# Varying an antibody Fv against ribosomal protein uS15

The target was small ribosomal subunit protein uS15: MYLTSEKKEEIFSKHGKGKNDTGSAEGQIALFTHRIAHLSEHLKTNRKDYNTERSLVMLVGKRRSLLDYLMKKDIIRYRAIVKELGLRK

The starting antibody Fv was: VH: QVQLVQSGAEVKKPGASVKVSCKASGYTFTDYHINWVRQAPGQGLEWMGDILVFVSLKQYDKKFQGRVTMTRDTSISTAYMELSRLRSDDTAVYYCARKLYGGPNYTGFDVWGQGTTVTVSS VL: DIQMTQSPSFLSASVGDRVTITCRASQGINNRLAWYQQKPEKAPKRLIYAASTLQSGVPSRFSGSGSGTEFTLTISSLQPEDFATYYCQQDYSNTDTFGQGTKLEIK

Computed backbone of the complex, before any changes:
């Protein structure tokens, strides 16, 4: 996984409450979404890389947990991040 | 009890498309891959492709590239296989089968659907 | 793609016989092999996975062995209900492939 400090700042600036808002649910959901996309691209041609597959499954589970948390806490924020990131259940 | 239940038999004309469904029950649908395998009358088993259900990541055997689409709907625990531009040699029984996501000690498909007969004739 | 070749393609044997079916891979696949039994008009049923691990609920007269490129399925004492077609399958490469099948008939 290759995720630079510059890329992390970009993600949290777009989806968090600022570039230093690494704890917000939206920022973490966006970060996991980026990592999920990266690992999914790898699996397109490396289908039997079971370590990557396991990592992908864990990341999607962590994102689901954050989405569930946000949905319970603030449905408006939940709907906004789901729409912004193009997430489907 | 773990089951994969497939849609009923289909009769199609050449050039048409068919979409076969595979409904899972008795297990967490997103924990497994769904594979599609077909068997022409009197012939062996032919793997068509799979879908990693959790992320909807598909892989098709080159024989079916451009004619097959595999999808799933996690809200109803159902996988789909659609084969287009049908011809008579697509006449076969089509199976869905599950495979536990990655592990060095788990091989092959432990649960199969009952099969869906697709007949392509003029 | 990895080619899986079964032999024999057809086998006739008597109840009580020891039957051996061979599956050869075109390249090494470690232990990434499964064996299936298929009865007429039924879906395949997995008998063996990881080359030698017996599926739960499968009678102990079935066994599998081998690794790399050569694999065998053995039925130690053939029963009337073992009349079926048997397939091997590899899942080592990105694509899965099956052997062409071995039809076992009981005399």
């Amino acid at each position: 996984m290759y995720l630079t400090s510059e890329k992390k700042e970009e993600i949290f600036s777009k989806h968090g409450k600022g570039k230093n808002d690494t704890g917000s649910a939206e920022g973490q959901i966006a970060l996991f979404t980026h990592r999920i996309a990266h690992l999914s691209e790898h699996l397109k041609t490396n289908r039997k890389d079971y370590n990557t597959e396991r990592s992908l499954v864990m990341l999607v589970g962590k994102r689901r947990s954050l989405l569930d948390y946000l949905m319970k806490k603030d449905i408006i924020r939940y709907r906004a991040i789901v729409k912004e990131l193009g997430l489907r259940k | 009890q773990v089951q994969l239940v497939q849609s009923g038999a289909e009769v199609k004309k050449p050039g048409a498309s068919v979409k076969v469904s595979c409904k899972a029950s008795g297990y967490t649908f997103t924990d497994y891959h769904i594979n599609w395998v077909r068997q022409a009358p009197g012939q062996g088993l032919e793997w068509m492709g799979d879908i990693l259900v959790f992320v909807s990541l598909k892989q098709y055997d080159k024989k079916f590239q451009g004619r097959v689409t595999m999808t799933r709907d996690t809200s109803i625990s159902t996988a789909y296989m659609e084969l287009s531009r049908l011809r008579s040699d697509d006449t076969a029984v089509y199976y869905c089968a599950r495979k536990l996501y990655g592990g060095p000690n788990y091989t092959g498909f432990d649960v199969w659907g009952q099969g869906t007969t697709v007949t392509v004739s003029s | 793609d990895i080619q899986m070749t079964q032999s024999p393609s057809f086998l006739s044997a008597s109840v009580g016989d020891r039957v051996t079916i061979t599956c050869r891979a075109s390249q090494g696949i470690n232990n990434r092999l499964a064996w299936y039994q298929q009865k007429p008009e039924k879906a395949p049923k997995r008998l063996i996975y990881a080359a030698s691990t017996l599926q739960s609920g499968v009678p102990s007269r079935f066994s599998g062995s081998g690794s790399g490129t050569e694999f065998t399925l053995t039925i130690s004492s053939l029963q009337p209900e073992d009349f079926a077609t048997y397939y091997c399958q590899q899942d080592y490469s990105n694509t899965d492939t099956f052997g062409q099948g071995t039809k076992l008939e009981i005399k």

Numbering is sequential along each chain. Antibody residues carry a VH or VL label, and unlabelled residues belong to the target.

The site spanned two helical stretches and the loop between them. The loop presented the positively charged R47 and K48, which formed salt bridges with VH D50 and VL D96, respectively. The helices offered Y50, the acidic E53, and the hydrophobic L43, L56, V57 and V60. All structures and binding effects here are computed, not measured, and may be mistaken.

Each mutant was built on and compared with the reference, meaning the best design so far.

## 1. VH Y101->V

VH Y101, in CDR-H3, rested against E53 and V57. Replacing it with valine was predicted to diminish binding. The mutant could not be placed reliably on the target, so its contacts offered no explanation.

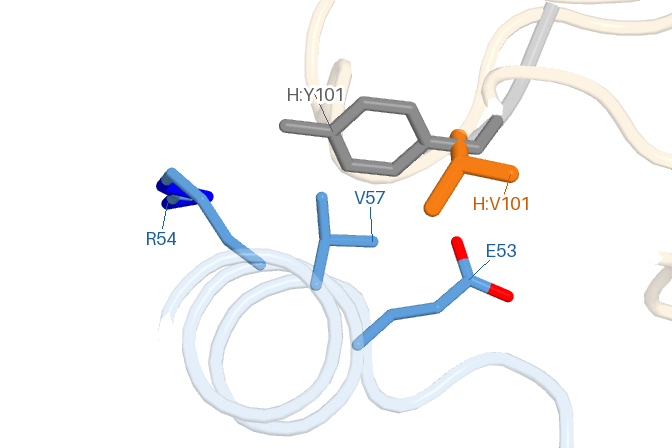
VH Y101->V near E53, R54 and V57, with the old side chain gray, the new one orange and target residues blue. The close-ups each come from a single predicted structure, whose polar contacts are dashed; some don't hold up in repeat predictions, and the text doesn't count them.

## 2. VH L57->R/VL N94->S

VH L57, in CDR-H2, touched L43 and K44 and made a backbone hydrogen bond to R47. VL N94, in CDR-L3, lay against R47 and hydrogen-bonded to the backbone of T45 and R47. The mutant ranked far lower and gave no dependable structure. Arginine may have been repelled by K44 and R47, or serine may have been too short to reach the loop.

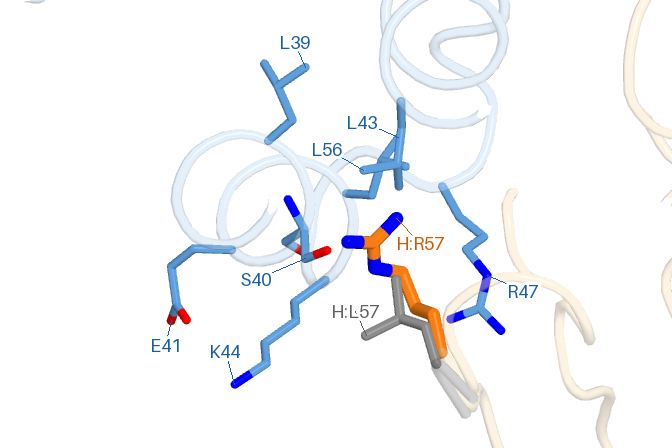
VH L57->R overlaid on the reference's pose, near L43, K44 and R47.

## 3. VH K58->P

VH K58 made a backbone hydrogen bond to R47. Proline was predicted to boost binding, and this mutant became the reference. VH P58 only grazed R47, while neighboring VH L57 traded contact with L43 for S40. Proline restricts backbone motion, so it may have steadied CDR-H2 in a useful shape.

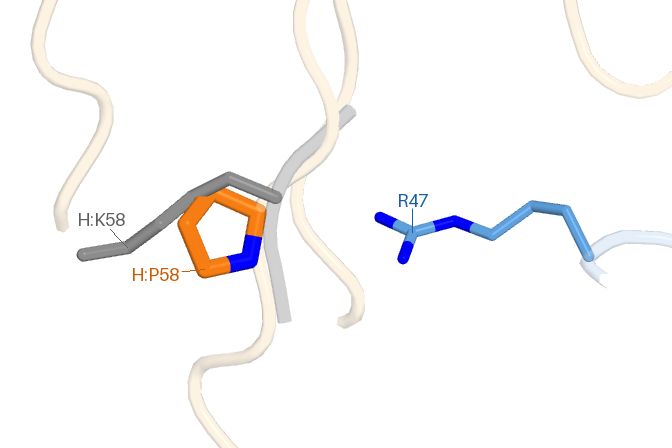
VH K58->P beside R47.

## 4. VH V55->L

VH V55, in CDR-H2, sat against L56. With leucine there, the design ranked lower. The L56 contact remained, but VH G102 lost its backbone hydrogen bond to E53, suggesting that the extra bulk shifted the fit elsewhere.

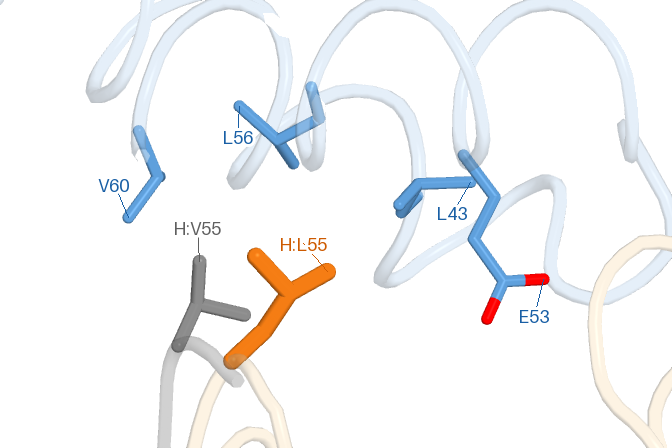
VH V55->L among L43, E53, L56 and V60.

## 5. VL S93->Y

VL S93, in CDR-L3, formed a backbone hydrogen bond with K48. Tyrosine left predicted binding about the same and was not kept. The bond persisted, probably because it did not require serine's side chain.

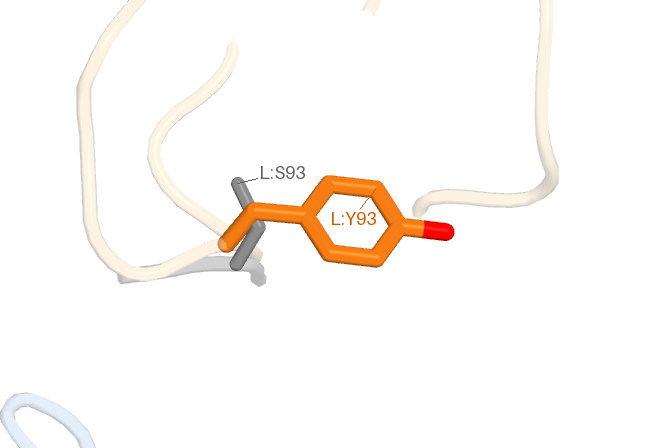
VL S93->Y, with no target residue close enough to draw.

## 6. VH H33->D

VH H33, in CDR-H1, hydrogen-bonded to E53. Aspartate was predicted to diminish binding. It replaced that bond with a negative charge close to the acidic E53. The repulsion likely outweighed two gains: VH L57 touching L43, and VH K99 hydrogen-bonding to Y50.

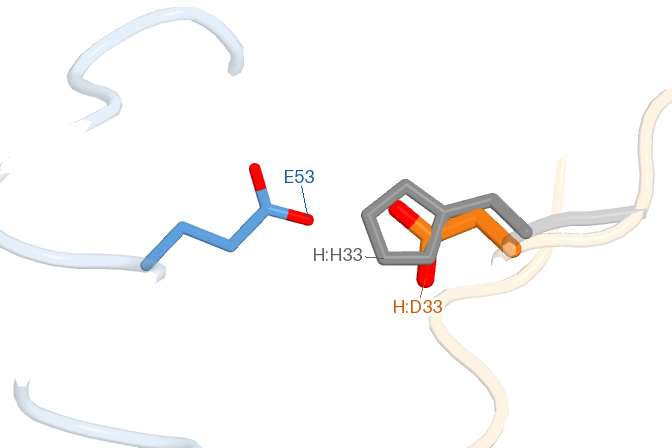
VH H33->D beside E53.

## 7. VL S93->R

Arginine replaced VL S93, the serine with a backbone hydrogen bond to K48. This mutant ranked lower. The bond disappeared, leaving only a glancing contact. Since bulky tyrosine had been tolerated, positive charge near K48 was a likelier cause than size.

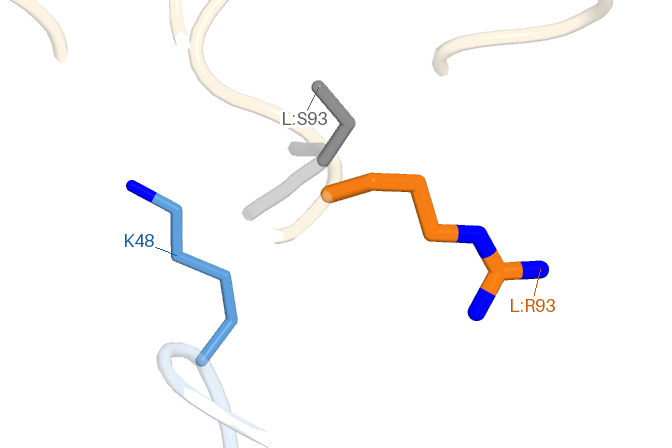
VL S93->R beside K48.

## 8. VL R32->W/VL S93->Y

VL R32, in CDR-L1, hydrogen-bonded to Y50, while VL S93 had its backbone bond to K48. Together, the mutations were predicted to diminish binding. Tryptophan leaned on Y50 without a hydrogen bond, tyrosine kept the K48 bond, and VL D91 gained a salt bridge to K48. Tyrosine alone had been neutral, which pointed to VL R32->W and plausibly the lost Y50 bond.

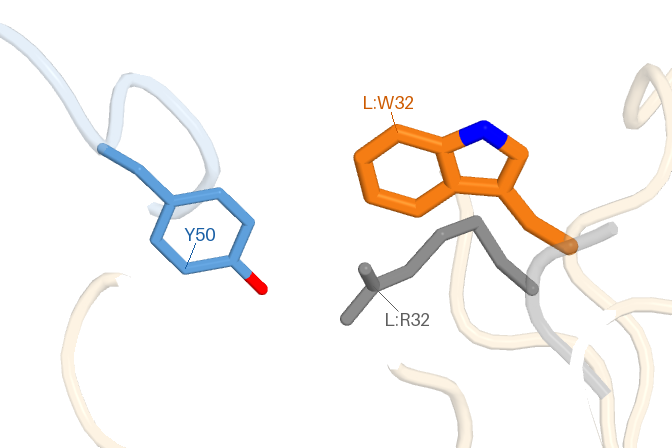
VL R32->W beside Y50.

## 9. VH L57->W/VH G102->R

VH L57 touched S40 and K44 and had a backbone hydrogen bond to R47, and VH G102 had one to E53. The mutant ranked far below the reference. Its placement was uncertain, but both mutations added considerable bulk, and either could have crowded the interface.

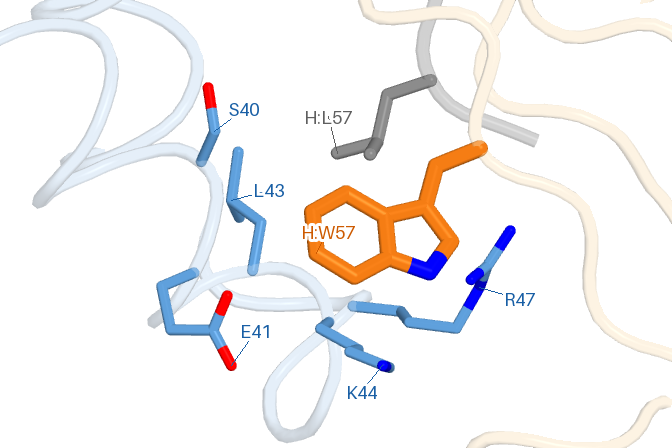
VH L57->W near S40, L43, K44 and R47.

## 10. VH L52->D/VH P58->W

In CDR-H2, VH L52 lay against R47, which VH P58 only brushed. This pair was predicted to diminish binding sharply, and no trustworthy complex emerged. Burying a charge in place of leucine may have been costly, as may losing proline's rigidity.

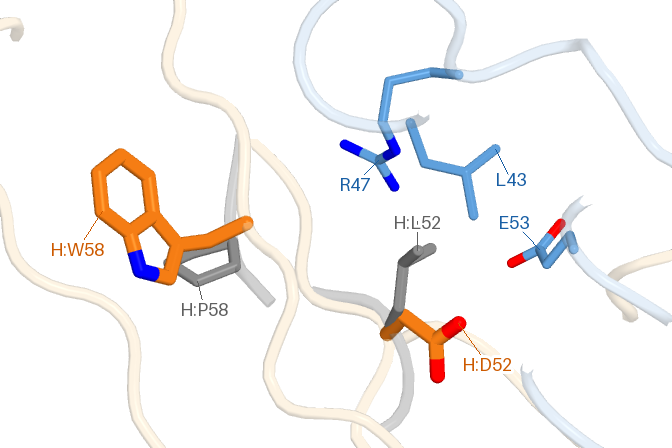
VH L52->D/VH P58->W near L43, R47 and E53.

## 11. VH Y101->V/VH G103->N

VH Y101 contacted E53 and V57, and VH G103 skimmed Y50. The double mutant ranked higher and became the reference. Valine kept the E53 contact, asparagine lightly touched Y50 and R54, and VH K99 gained a hydrogen bond to Y50.

The same valine had ranked lower in mutant 1, so context apparently mattered. Asparagine may have reshaped CDR-H3 to suit it, although VH P58 was also present this time.

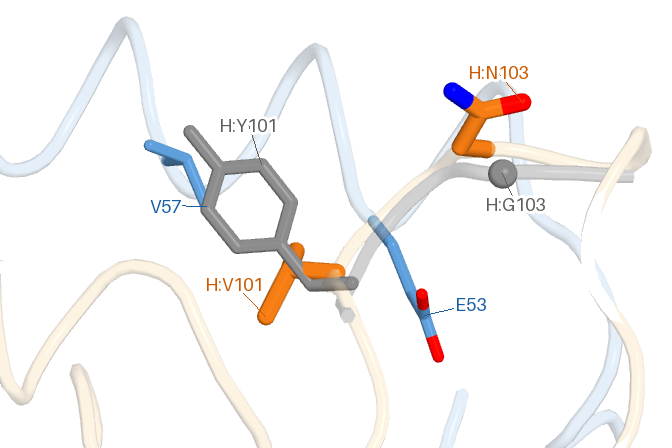
VH Y101->V/VH G103->N near E53 and V57.

## 12. VH V55->Y

VH V55, still against L56, was exchanged for tyrosine. The mutation was predicted to diminish binding. The ring reached I36, S40, L56 and V60, and its neighbors gained contacts with G61 and L43. However, VH L52 lost R47, VH F54 lost L56, and VH K99 lost its Y50 bond. The larger residue seemed to win contacts by disturbing others.

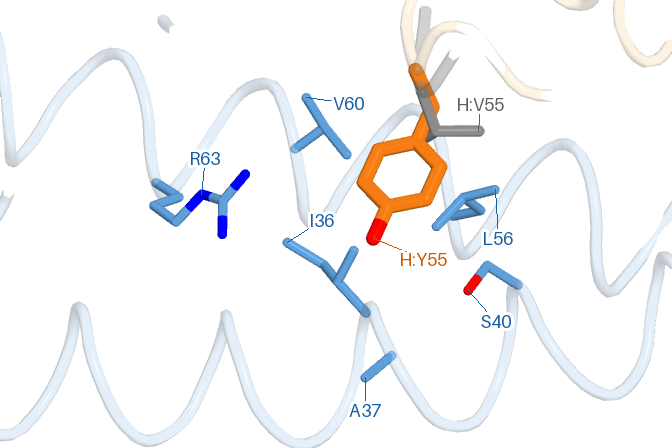
VH V55->Y among I36, S40, L56 and V60.

## 13. VH L52->Q/VH L57->E

VH L52 touched L43 and R47, while VH L57 touched S40 and K44 and made its backbone bond to R47. Swapping both ranked far lower. The R47 and K44 interactions survived, but those with L43 and S40 did not. Despite the positive charges nearby, this patch appeared to prefer hydrophobic side chains, though neither mutation was tested alone.

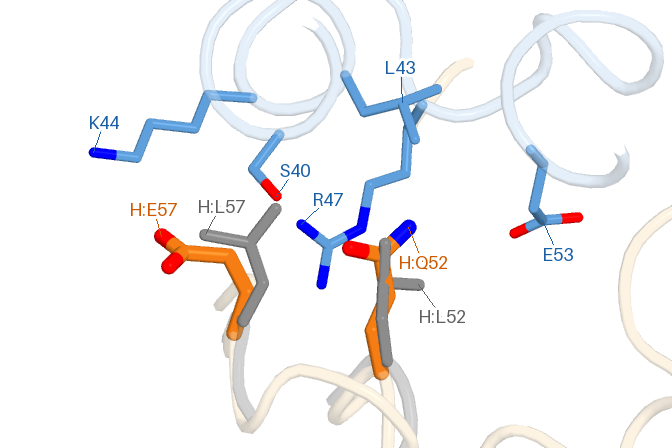
VH L52->Q/VH L57->E near S40, L43, K44 and R47.

## 14. VH L52->E/VL N94->Y

VH L52 rested on L43 and R47, and VL N94 touched R47 and hydrogen-bonded to the backbone of T45 and R47. The mutations were predicted to diminish binding greatly. With no reliable structure, the cause stayed open: glutamate may have suited L43 poorly, or tyrosine may have been too large to sit against the loop.

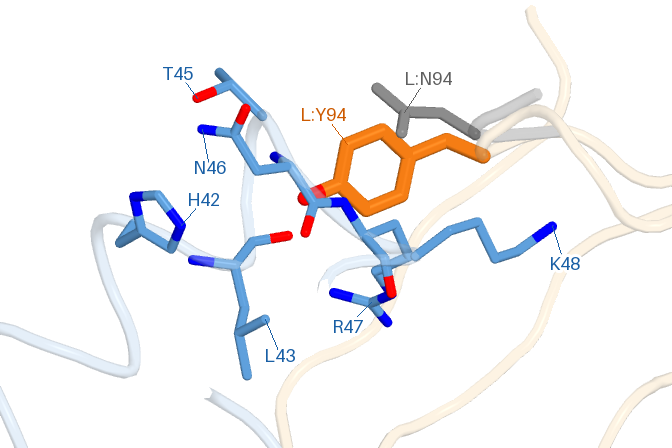
VL N94->Y overlaid on the reference's pose, near T45, N46, R47 and K48.

## 15. VH F54->L

VH F54, in CDR-H2, lay across L56 and V57. Leucine was predicted to boost binding and was carried into the reference. It kept both contacts and added V60, while VH L57 settled against L43 and R47, and VH L52 lost R47. A smaller, branched side chain probably nested against this helix better than a flat ring.

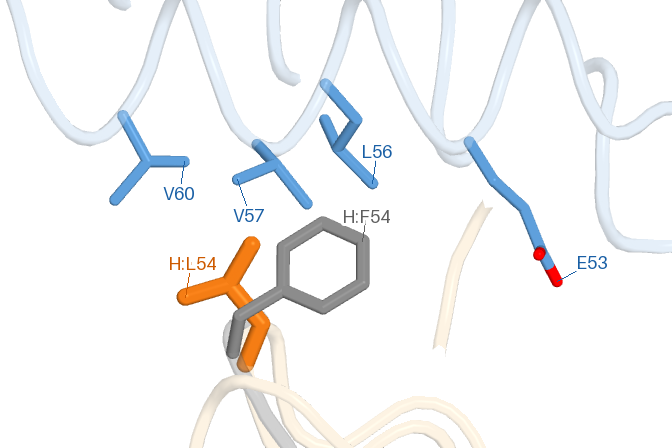
VH F54->L near E53, L56, V57 and V60.

## 16. VH V55->F

Phenylalanine took the place of VH V55, which contacted L56. The mutant ranked far lower. The ring touched I36, L56 and V60, and VH P58 gained a backbone hydrogen bond to R47, but VH L54 lost L56. As with leucine and tyrosine here, added bulk seemed to disrupt the surrounding fit.

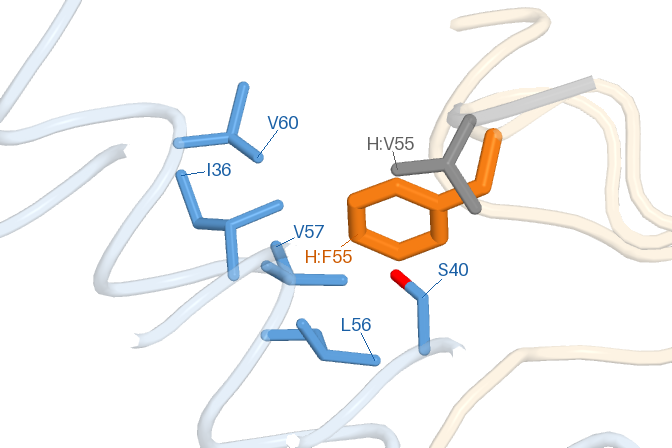
VH V55->F among I36, L56 and V60.

## 17. VL Y92->E

VL Y92, in CDR-L3, made only faint contact with K48. Glutamate ranked about level with the reference and was not kept. It too only brushed K48 and formed no salt bridge, which may explain why the opposite charge brought no benefit.

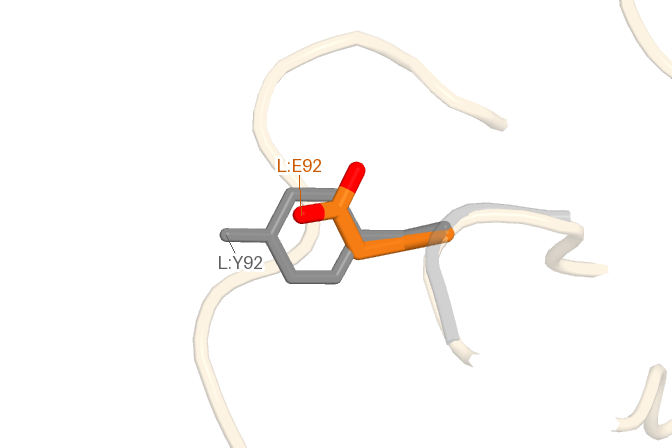
VL Y92->E, with no target residue close enough to draw.

## What the predictions favor

The best design was mutant 15, carrying VH F54->L/VH K58->P/VH Y101->V/VH G103->N. It ranked far higher than the start, and its interface was predicted with confidence.

Its sequence was: VH: QVQLVQSGAEVKKPGASVKVSCKASGYTFTDYHINWVRQAPGQGLEWMGDILVLVSLPQYDKKFQGRVTMTRDTSISTAYMELSRLRSDDTAVYYCARKLVGNPNYTGFDVWGQGTTVTVSS VL: DIQMTQSPSFLSASVGDRVTITCRASQGINNRLAWYQQKPEKAPKRLIYAASTLQSGVPSRFSGSGSGTEFTLTISSLQPEDFATYYCQQDYSNTDTFGQGTKLEIK

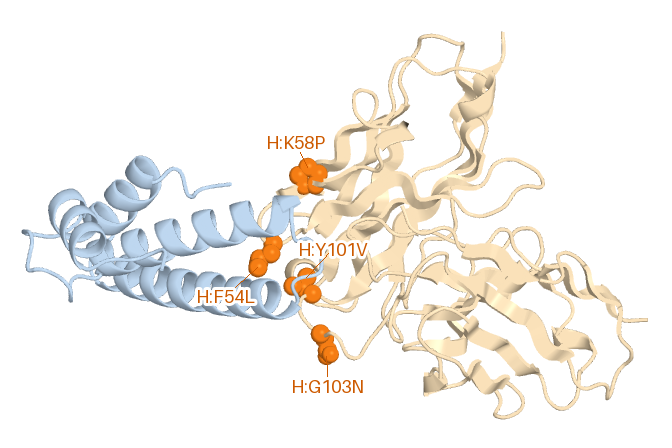
The final complex, with the target pale blue, the binder pale orange and side chains that differ from the start as orange spheres.

Against the helices, the predictions favored modestly sized hydrophobic residues in CDR-H2: VH L54 on L56, V57 and V60, VH V55 on L56, and VH L57 across S40, L43, K44 and R47. They also favored proline at VH 58 and, together, valine at VH 101 and asparagine at VH 103, perhaps for loop shape.

Polar partners carried much of the remaining interface. The acidic VH D50 and VL D96 paired with R47 and K48, and VL N94 hydrogen-bonded to the nearby target backbone. VH H33 and the VH G102 backbone bonded to E53, while VL R32 and VH K99 bonded to Y50.

The predictions argued against enlarging VH V55, placing an acid at VH 33 or arginine at VL 93, and trading VL R32 for tryptophan. Every mutant replacing VH L52, VH L57 or VL N94 ranked far lower, though each carried two mutations. Overall, they favored compact hydrophobic side chains and intact polar contacts over larger residues that simply touched more of the target.